# A Nanobody Against a Phage Tail Protein, Step by Step

The target is a phage tail protein from Enterobacteriaceae.

Target sequence: MSYFYSPSRNAFYNSELKSDYYDALDAWPDDCIEVSDAVYQEFYLGYREGYKMVAGTDNQPSWEERPPLTHEEQVEQAEMMKQMRINEANNLINEKQWPSKLQLGRLNEMETTRFNAMLDYLELLENINVSDAPDIVWPLSPEV

Starting nanobody, numbered sequentially along the chain: EVQLVESGGGLVQAGGSLRLSCVASGIRQGFNNYAWYRQPPGNERDWVATIEHFGTFYADSVKGRFTVSRDNAKNTLYLQMNSLEPEDTATYYCWDLLALIWGQGTLVTVSS

Predicted structure:
């Protein structure tokens, strides 16, 4: 598996997809350069607190210091976390088909208990005041 | 690690619209390319759309009806699906084209 980096796109590309996906779309950047697994691990999977990834003058990924997060930015991050947890809960409810089972009288007692617990969890999430960021206590999901 | 969670699927009448969401989480400091795929019942996954930093790409079967977009503040990808047809019935997945990680999928059923 080989990773590539495009300085102009400030993005990584996976060579396993080049011939069958990117070339078919004419979407492989001309300036892609091969980068090591260490670069992938540090810059795609990793982070550096207070920094953002940018294209360096050597056309490699580089860390550029950014200002500390403002309160507004902390609230935006909290809203993202809140929405992610809401989406996970709703996806599980949809996968289990609990609303349809309830409407048709097919929801058994165990499923009713689990559905109620998930609805309570969603209510707790909805009541989170994201303006309290970064001091938010997140409820635990009853289903994982 | 990177995790992807889709939502917004459901039952819709032909001609209707749905908006799918994919929330991405993980430690990332640069842009990724993301794709929407769909798997019709009993068939293989088909490419639907790709979004990258500077552009979007669409399968011919969905051009003009589907629009992919990104909300950077919410780290969320969207697929707006208009003029839905029964042939659009499928489980829809988002996919991280670098980490090769799929979401769990969201079912869309289009009735005639």

All structures and outcomes here are computed predictions, and experiments might show something different.

## CDR3 and CDR2 along the target's R9 to N14 stretch

What happens when L98V shortens a hydrophobic side chain in the binder's CDR3? The design ranks higher and becomes the incumbent, the best so far and the base for the next step. The starting nanobody has no reliable placement on the target. Now V98 rests against the target's F12 and Y44, and its backbone hydrogen-bonds to target N14. Compact, beta-branched valine may suit this aromatic patch, though there are no leucine contacts to compare it with.

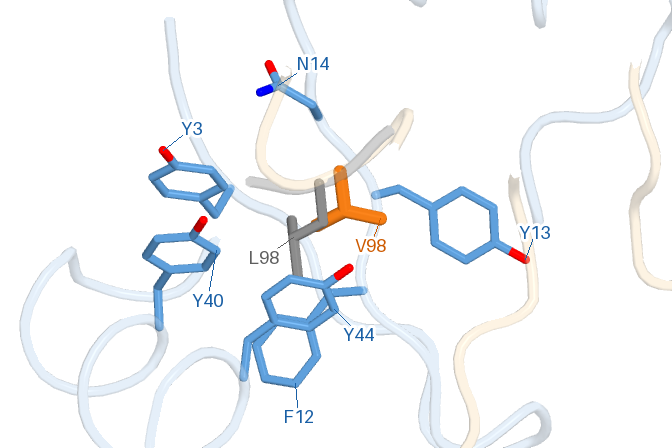
L98V, with the old side chain in gray, the new one in orange, and target residues including F12, N14 and Y44 in blue. Only one of the repeated predictions is pictured each time, with dashes for its possible hydrogen bonds; the text goes by what most predictions agree on, which may be fewer bonds.

How does a proline fare in CDR2, through H53P? It ranks higher, and the mutation is kept. Histidine lay against the target's R9, whereas proline meets A11, and the binder's N33 gives up a hydrogen bond to target Y22. The contacts show no obvious gain, so the benefit may come from proline restricting the loop's shape.

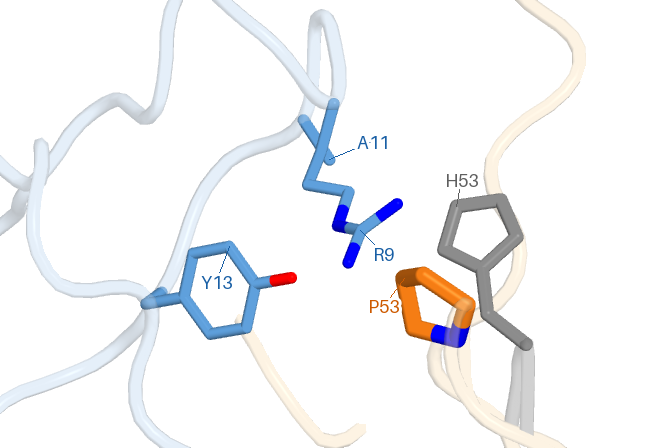
H53P beside target R9, A11 and Y13.

## CDR1 and the target strand

What do Q29I and N32Q do together in CDR1? The pair ranks higher and is carried forward. Q29 leaned on the target's W63, while I29 has no lasting partner. Position 32 goes the other way: asparagine held on to nothing, but glutamine hydrogen-bonds to the backbone of target N10 and F12 and lies against A11 and Y44. Its extra methylene plausibly brings the amide within reach of the strand, although this step cannot separate the two mutations.

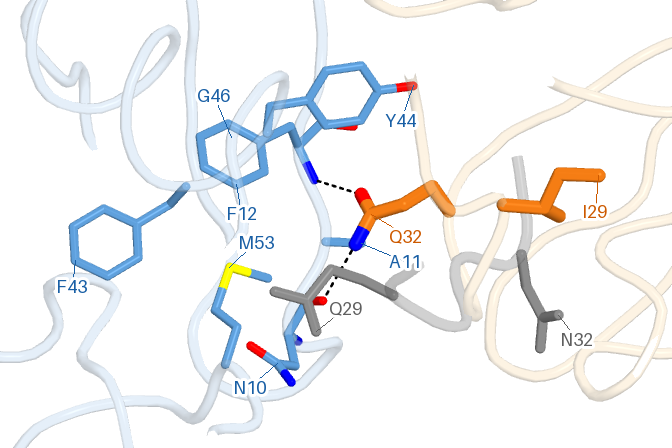
N32Q and Q29I with target residues including N10, A11, F12 and Y44.

And if N33P puts a proline next door? This variant ranks lower, so N33 stays. Asparagine hydrogen-bonded to the backbone of target F12 and sat against Y13. Proline, which cannot donate a hydrogen bond, only grazes F12 and Y22. The binder's Q32 also loses its bond to target N10, and a new contact between framework N75 and target M84 apparently does not compensate.

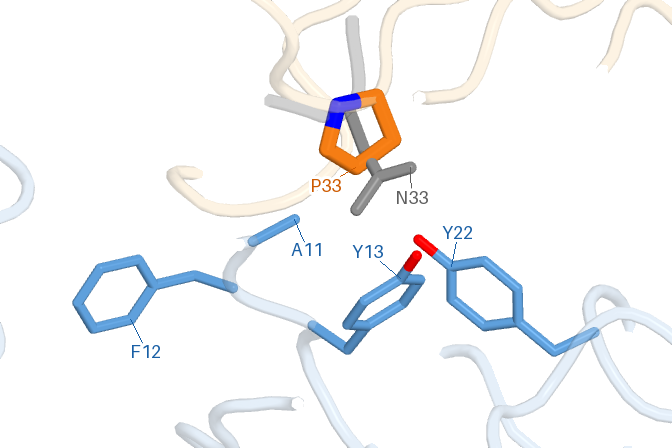
N33P near target A11, F12, Y13 and Y22.

Where do Q32L and N33Q in CDR1, with L100G in CDR3, leave the design? It ranks far lower and is set aside. The model can no longer place it with confidence. Leucine cannot make Q32's hydrogen bonds to the strand, glutamine moves the amide of position 33 outward, and glycine removes the side chain that covered target N14, E16 and L17. Any of these could contribute.

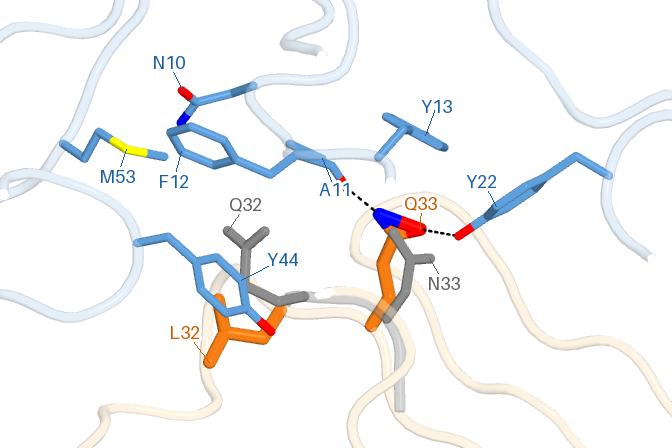
N33Q and Q32L with target residues including N10, F12, Y13 and Y44.

What of F31S and N33S in CDR1, combined with V98I in CDR3? The result ranks far lower than the incumbent. F31 had only brushed target A11, and S31 has no stable contact. I98 keeps most of valine's partners, exchanging target Y40 for Y13. S33 loses the bond to target F12 and merely skims Y22, while the binder's Q32 and T50 lose bonds to target N10 and Y21, respectively. These lost hydrogen bonds may outweigh the gains elsewhere, which include a bond from binder E52 to Y21.

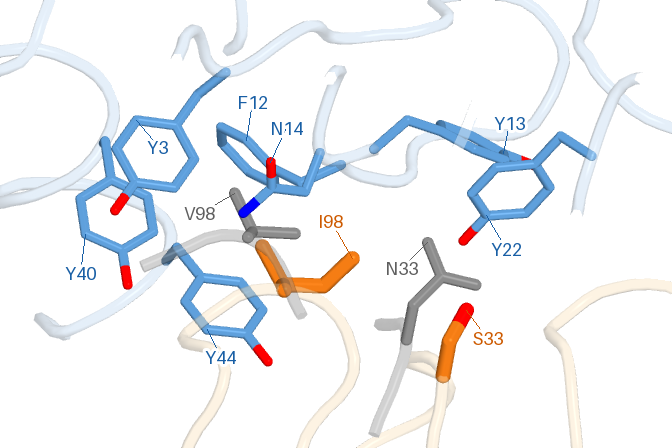
V98I and N33S among target Y3, F12, Y13, N14, Y22, Y40 and Y44.

How does the design respond to I27M and N33D in CDR1, plus F57L in CDR2? It ranks far lower, and none of the three is kept. Methionine lies on target Y44 just as isoleucine did. D33 bonds to target Y22 in place of the F12 backbone, and binder Q32 again lets go of N10. L57 just reaches target L25, where phenylalanine rested on A27. Aspartate lacks asparagine's donor group, so a looser hold on the strand is one plausible cause, and the missing aromatic ring is another.

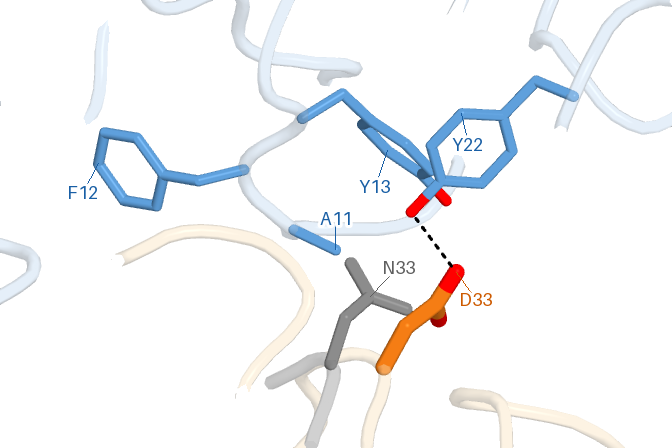
N33D alongside target A11, F12, Y13 and Y22.

## CDR1 and CDR2 around the target's R9 and Y22

What if N33P returns, this time with E52L and F54D in CDR2? The combination ranks higher and becomes the incumbent. P33 now sits against target Y13, and binder Q32 keeps its bond to N10. L52 settles on target Y22, which glutamate only brushed, and D54 forms a salt bridge with target R9, where phenylalanine simply lay alongside. In the framework, W47 gains a hydrogen bond to target Y21 and S25 meets M84, while the binder's L100 leaves target E16.

Since N33P alone ranked lower, the CDR2 pair evidently makes the difference, perhaps by matching a nonpolar side chain to a ring and a negative charge to a positive one. Whether proline helps in this company or is only tolerated remains open.

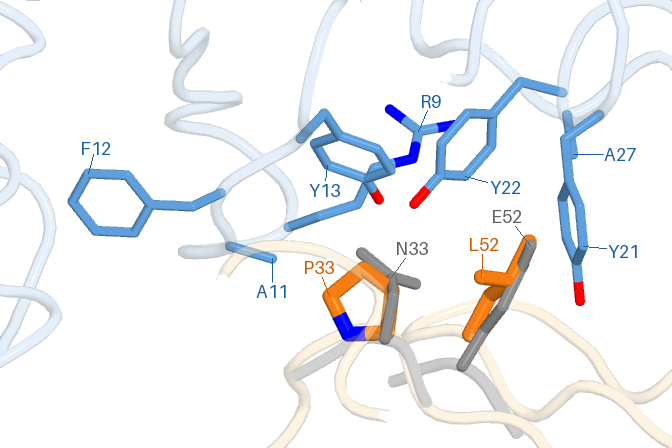
N33P and E52L with target residues including R9, Y13, Y21 and Y22.

## CDR3 and the target's helices

Does adding a hydroxyl in CDR3, through A99S, change anything? The ranking stays about level, and the incumbent keeps A99. Both side chains sit at the fringe of target Y40 and Y44, and the hydroxyl finds no bonding partner on the target. Framework N75 loses contact with target M80 at no evident cost.

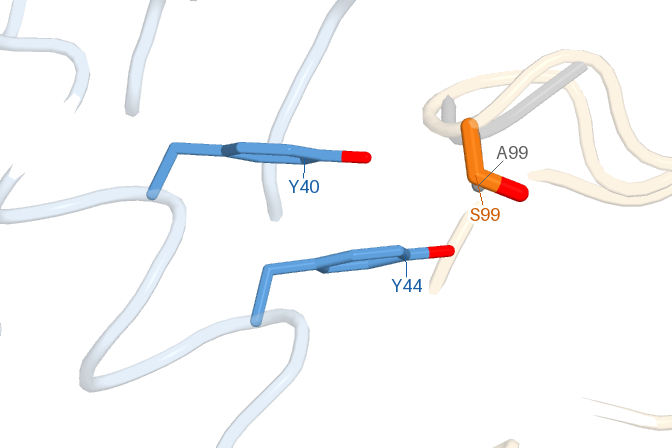
A99S next to target Y40 and Y44.

What comes of D96Y, an aromatic ring in place of an acid in the same loop? The variant ranks far lower and is dropped. D96 both lies against target Y44 and hydrogen-bonds to it, whereas the tyrosine variant has no dependable docking arrangement. This mutation stands alone, so the effect belongs to position 96. Probably the ring is too large for a site where a short carboxylate fits.

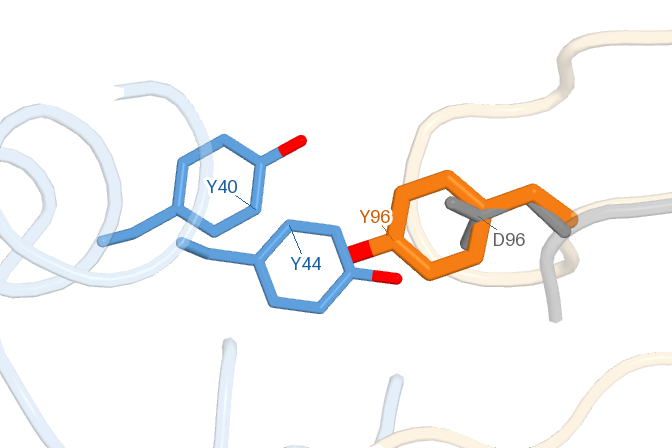
D96Y laid onto the earlier design's pose, with target Y40 and Y44.

How about P33I in CDR1 together with L100Y in CDR3? Together they rank far lower, leaving the incumbent in place. P33 had rested on target Y13 and L100 on L17, but with the replacements the binder's position becomes uncertain. Isoleucine may alter the loop's shape, or tyrosine may crowd the helix, and there are no new contacts to decide between them.

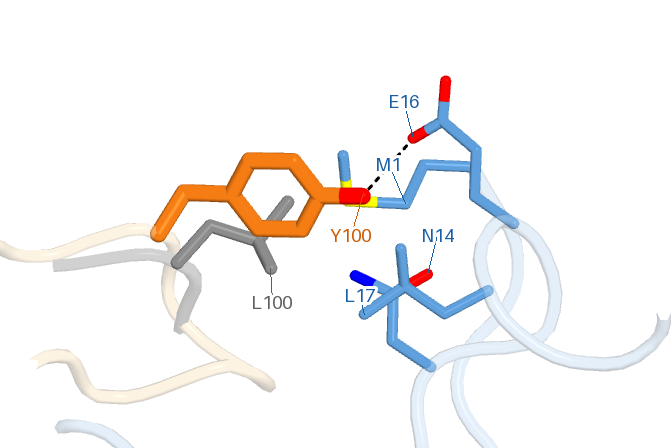
L100Y near target M1, N14, E16 and L17.

## CDR2 and its neighbours, from the target's Y21 to R9

What follows from Y34F in CDR1, with T50F and P53N in CDR2? This design ranks lower and is not kept. Position 34 still skims target Y44, and N53 lies against R9, as the incumbent's proline now does. F50 still meets target Y21 and L25 but lacks threonine's hydrogen bond to Y21. The binder's W47 also loses its hold on both residues, and L97 parts from Y21. The losses cluster around position 50, which suggests, without proving, that the ring displaces its neighbours.

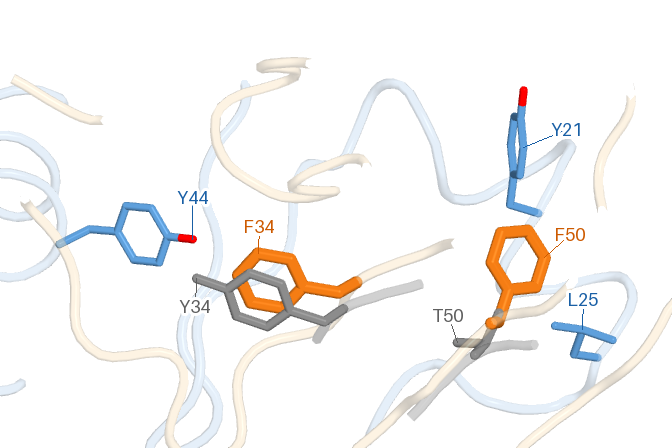
T50F and Y34F with target Y21, L25 and Y44.

And with glutamines in CDR2, T50Q and P53Q, joined by A99P in CDR3? The ranking is far lower, so the incumbent stands. Q50 keeps the hydrogen bond to target Y21, Q53 stays on R9, and P99 makes fuller contact with Y44. Yet the whole binder shifts: its positions 47, 50 and 57 all leave target L25, and F57 also leaves A27. Preserving a hydrogen bond seems insufficient when the nonpolar contacts around it go.

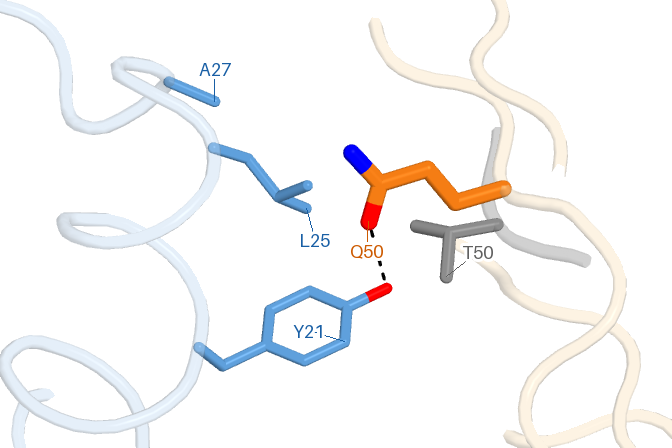
T50Q beside target Y21, L25 and A27.

What do two aspartates bring, P53D in CDR2 and V98D in CDR3? The variant ranks far lower and is discarded. No trustworthy complex emerges. An acid could in principle suit proline's place beside target R9, but V98 is nestled among target Y3, F12, Y40 and Y44. Burying a charge among those rings is the likelier problem, though neither mutation is tested alone.

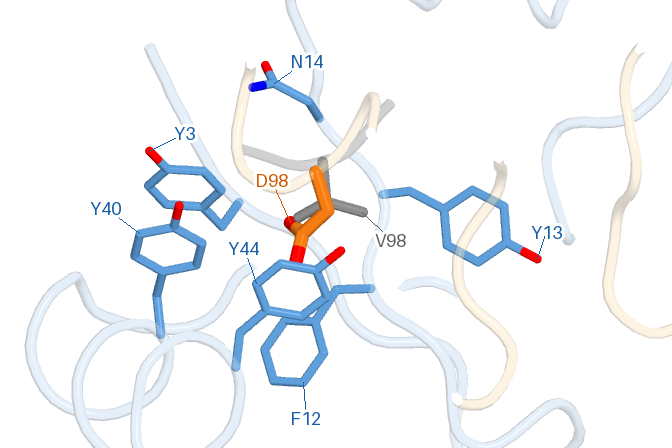
V98D laid onto the earlier design's pose, with target residues including Y3, F12, Y40 and Y44.

## CDR1 on either side of the strand contact

How does F31N, a small amide in place of a CDR1 ring, compare? It ranks about the same, and F31 remains. Phenylalanine only glanced off target A11, while asparagine hydrogen-bonds to the backbone of R9. The new bond may do little more than replace bonds to water.

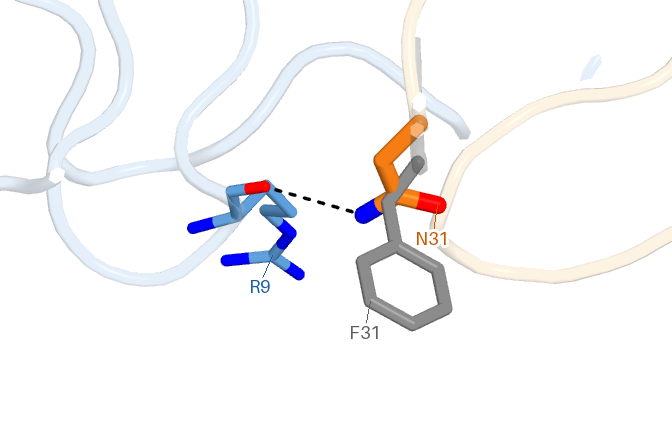
F31N beside target R9.

What does A35Y do at the end of CDR1? It ranks far lower, and alanine is retained. A35 lies just within reach of target Y21, and with tyrosine there the model finds no convincing way to dock the binder. A light contact need not mean spare room, and the ring probably collides with the target or with the binder's own side chains.

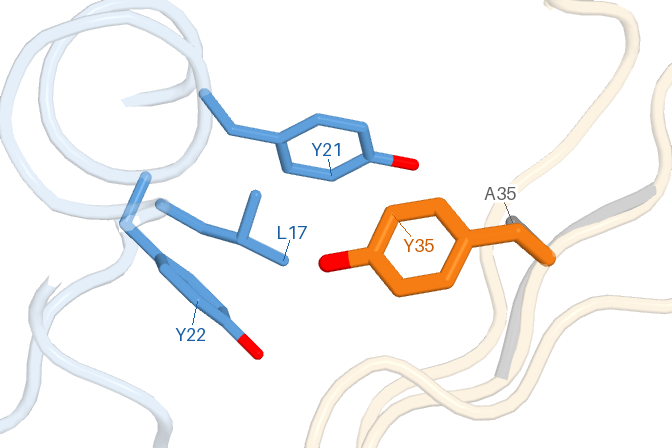
A35Y laid onto the earlier design's pose, with target L17, Y21 and Y22.

## The whole interface

The best design carries Q29I, N32Q, N33P, E52L, H53P, F54D and L98V. It ranks far higher than the start, and its interface is predicted with confidence.

Its sequence: EVQLVESGGGLVQAGGSLRLSCVASGIRIGFQPYAWYRQPPGNERDWVATILPDGTFYADSVKGRFTVSRDNAKNTLYLQMNSLEPEDTATYYCWDLVALIWGQGTLVTVSS

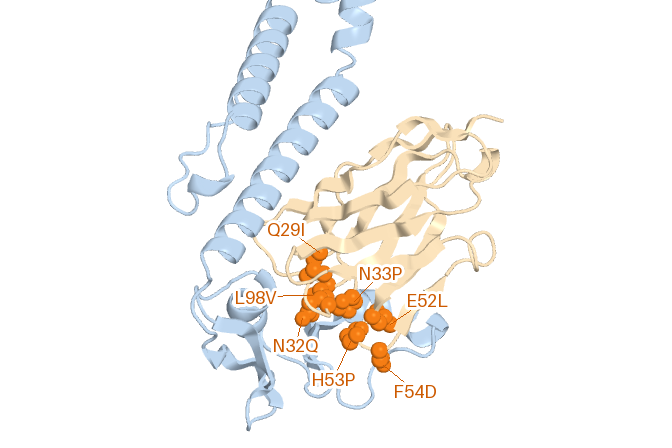
The final complex, with the target in pale blue, the binder in pale orange and the side chains that differ from the start as orange spheres.

What, then, does this target want? In CDR3, the predictions favor a compact hydrophobic residue at 98, with valine set among target Y3, F12, Y40 and Y44 and its backbone bonded to N14. They also favor a short hydrogen-bonding side chain, D96, against target Y44, while the binder's W95, L97 and L100 cover target L17. In CDR1, the favored design has a glutamine at 32 reaching the target strand's backbone. Position 33 depends on context: asparagine outranks proline before the mutations at 52 and 54, yet proline serves alongside them.

In CDR2, the favored combination is nonpolar L52 on target Y22, with proline at 53 and acidic D54 at target R9. Small, polar T50 and framework W47 hydrogen-bond to target Y21 and join F57 around target L25. Other framework residues meet the target's helical stretch from M80 to N91, but no step tests them directly.

The predictions argue against tyrosine at binder positions 35 and 96. Less certainly, since the mutations came in groups, they disfavor a charge at 98, a ring at 50, and changes that pull Q32 from the strand or uncover target L25. Adding a polar group at the fringe, at 31 or 99, brings no predicted gain.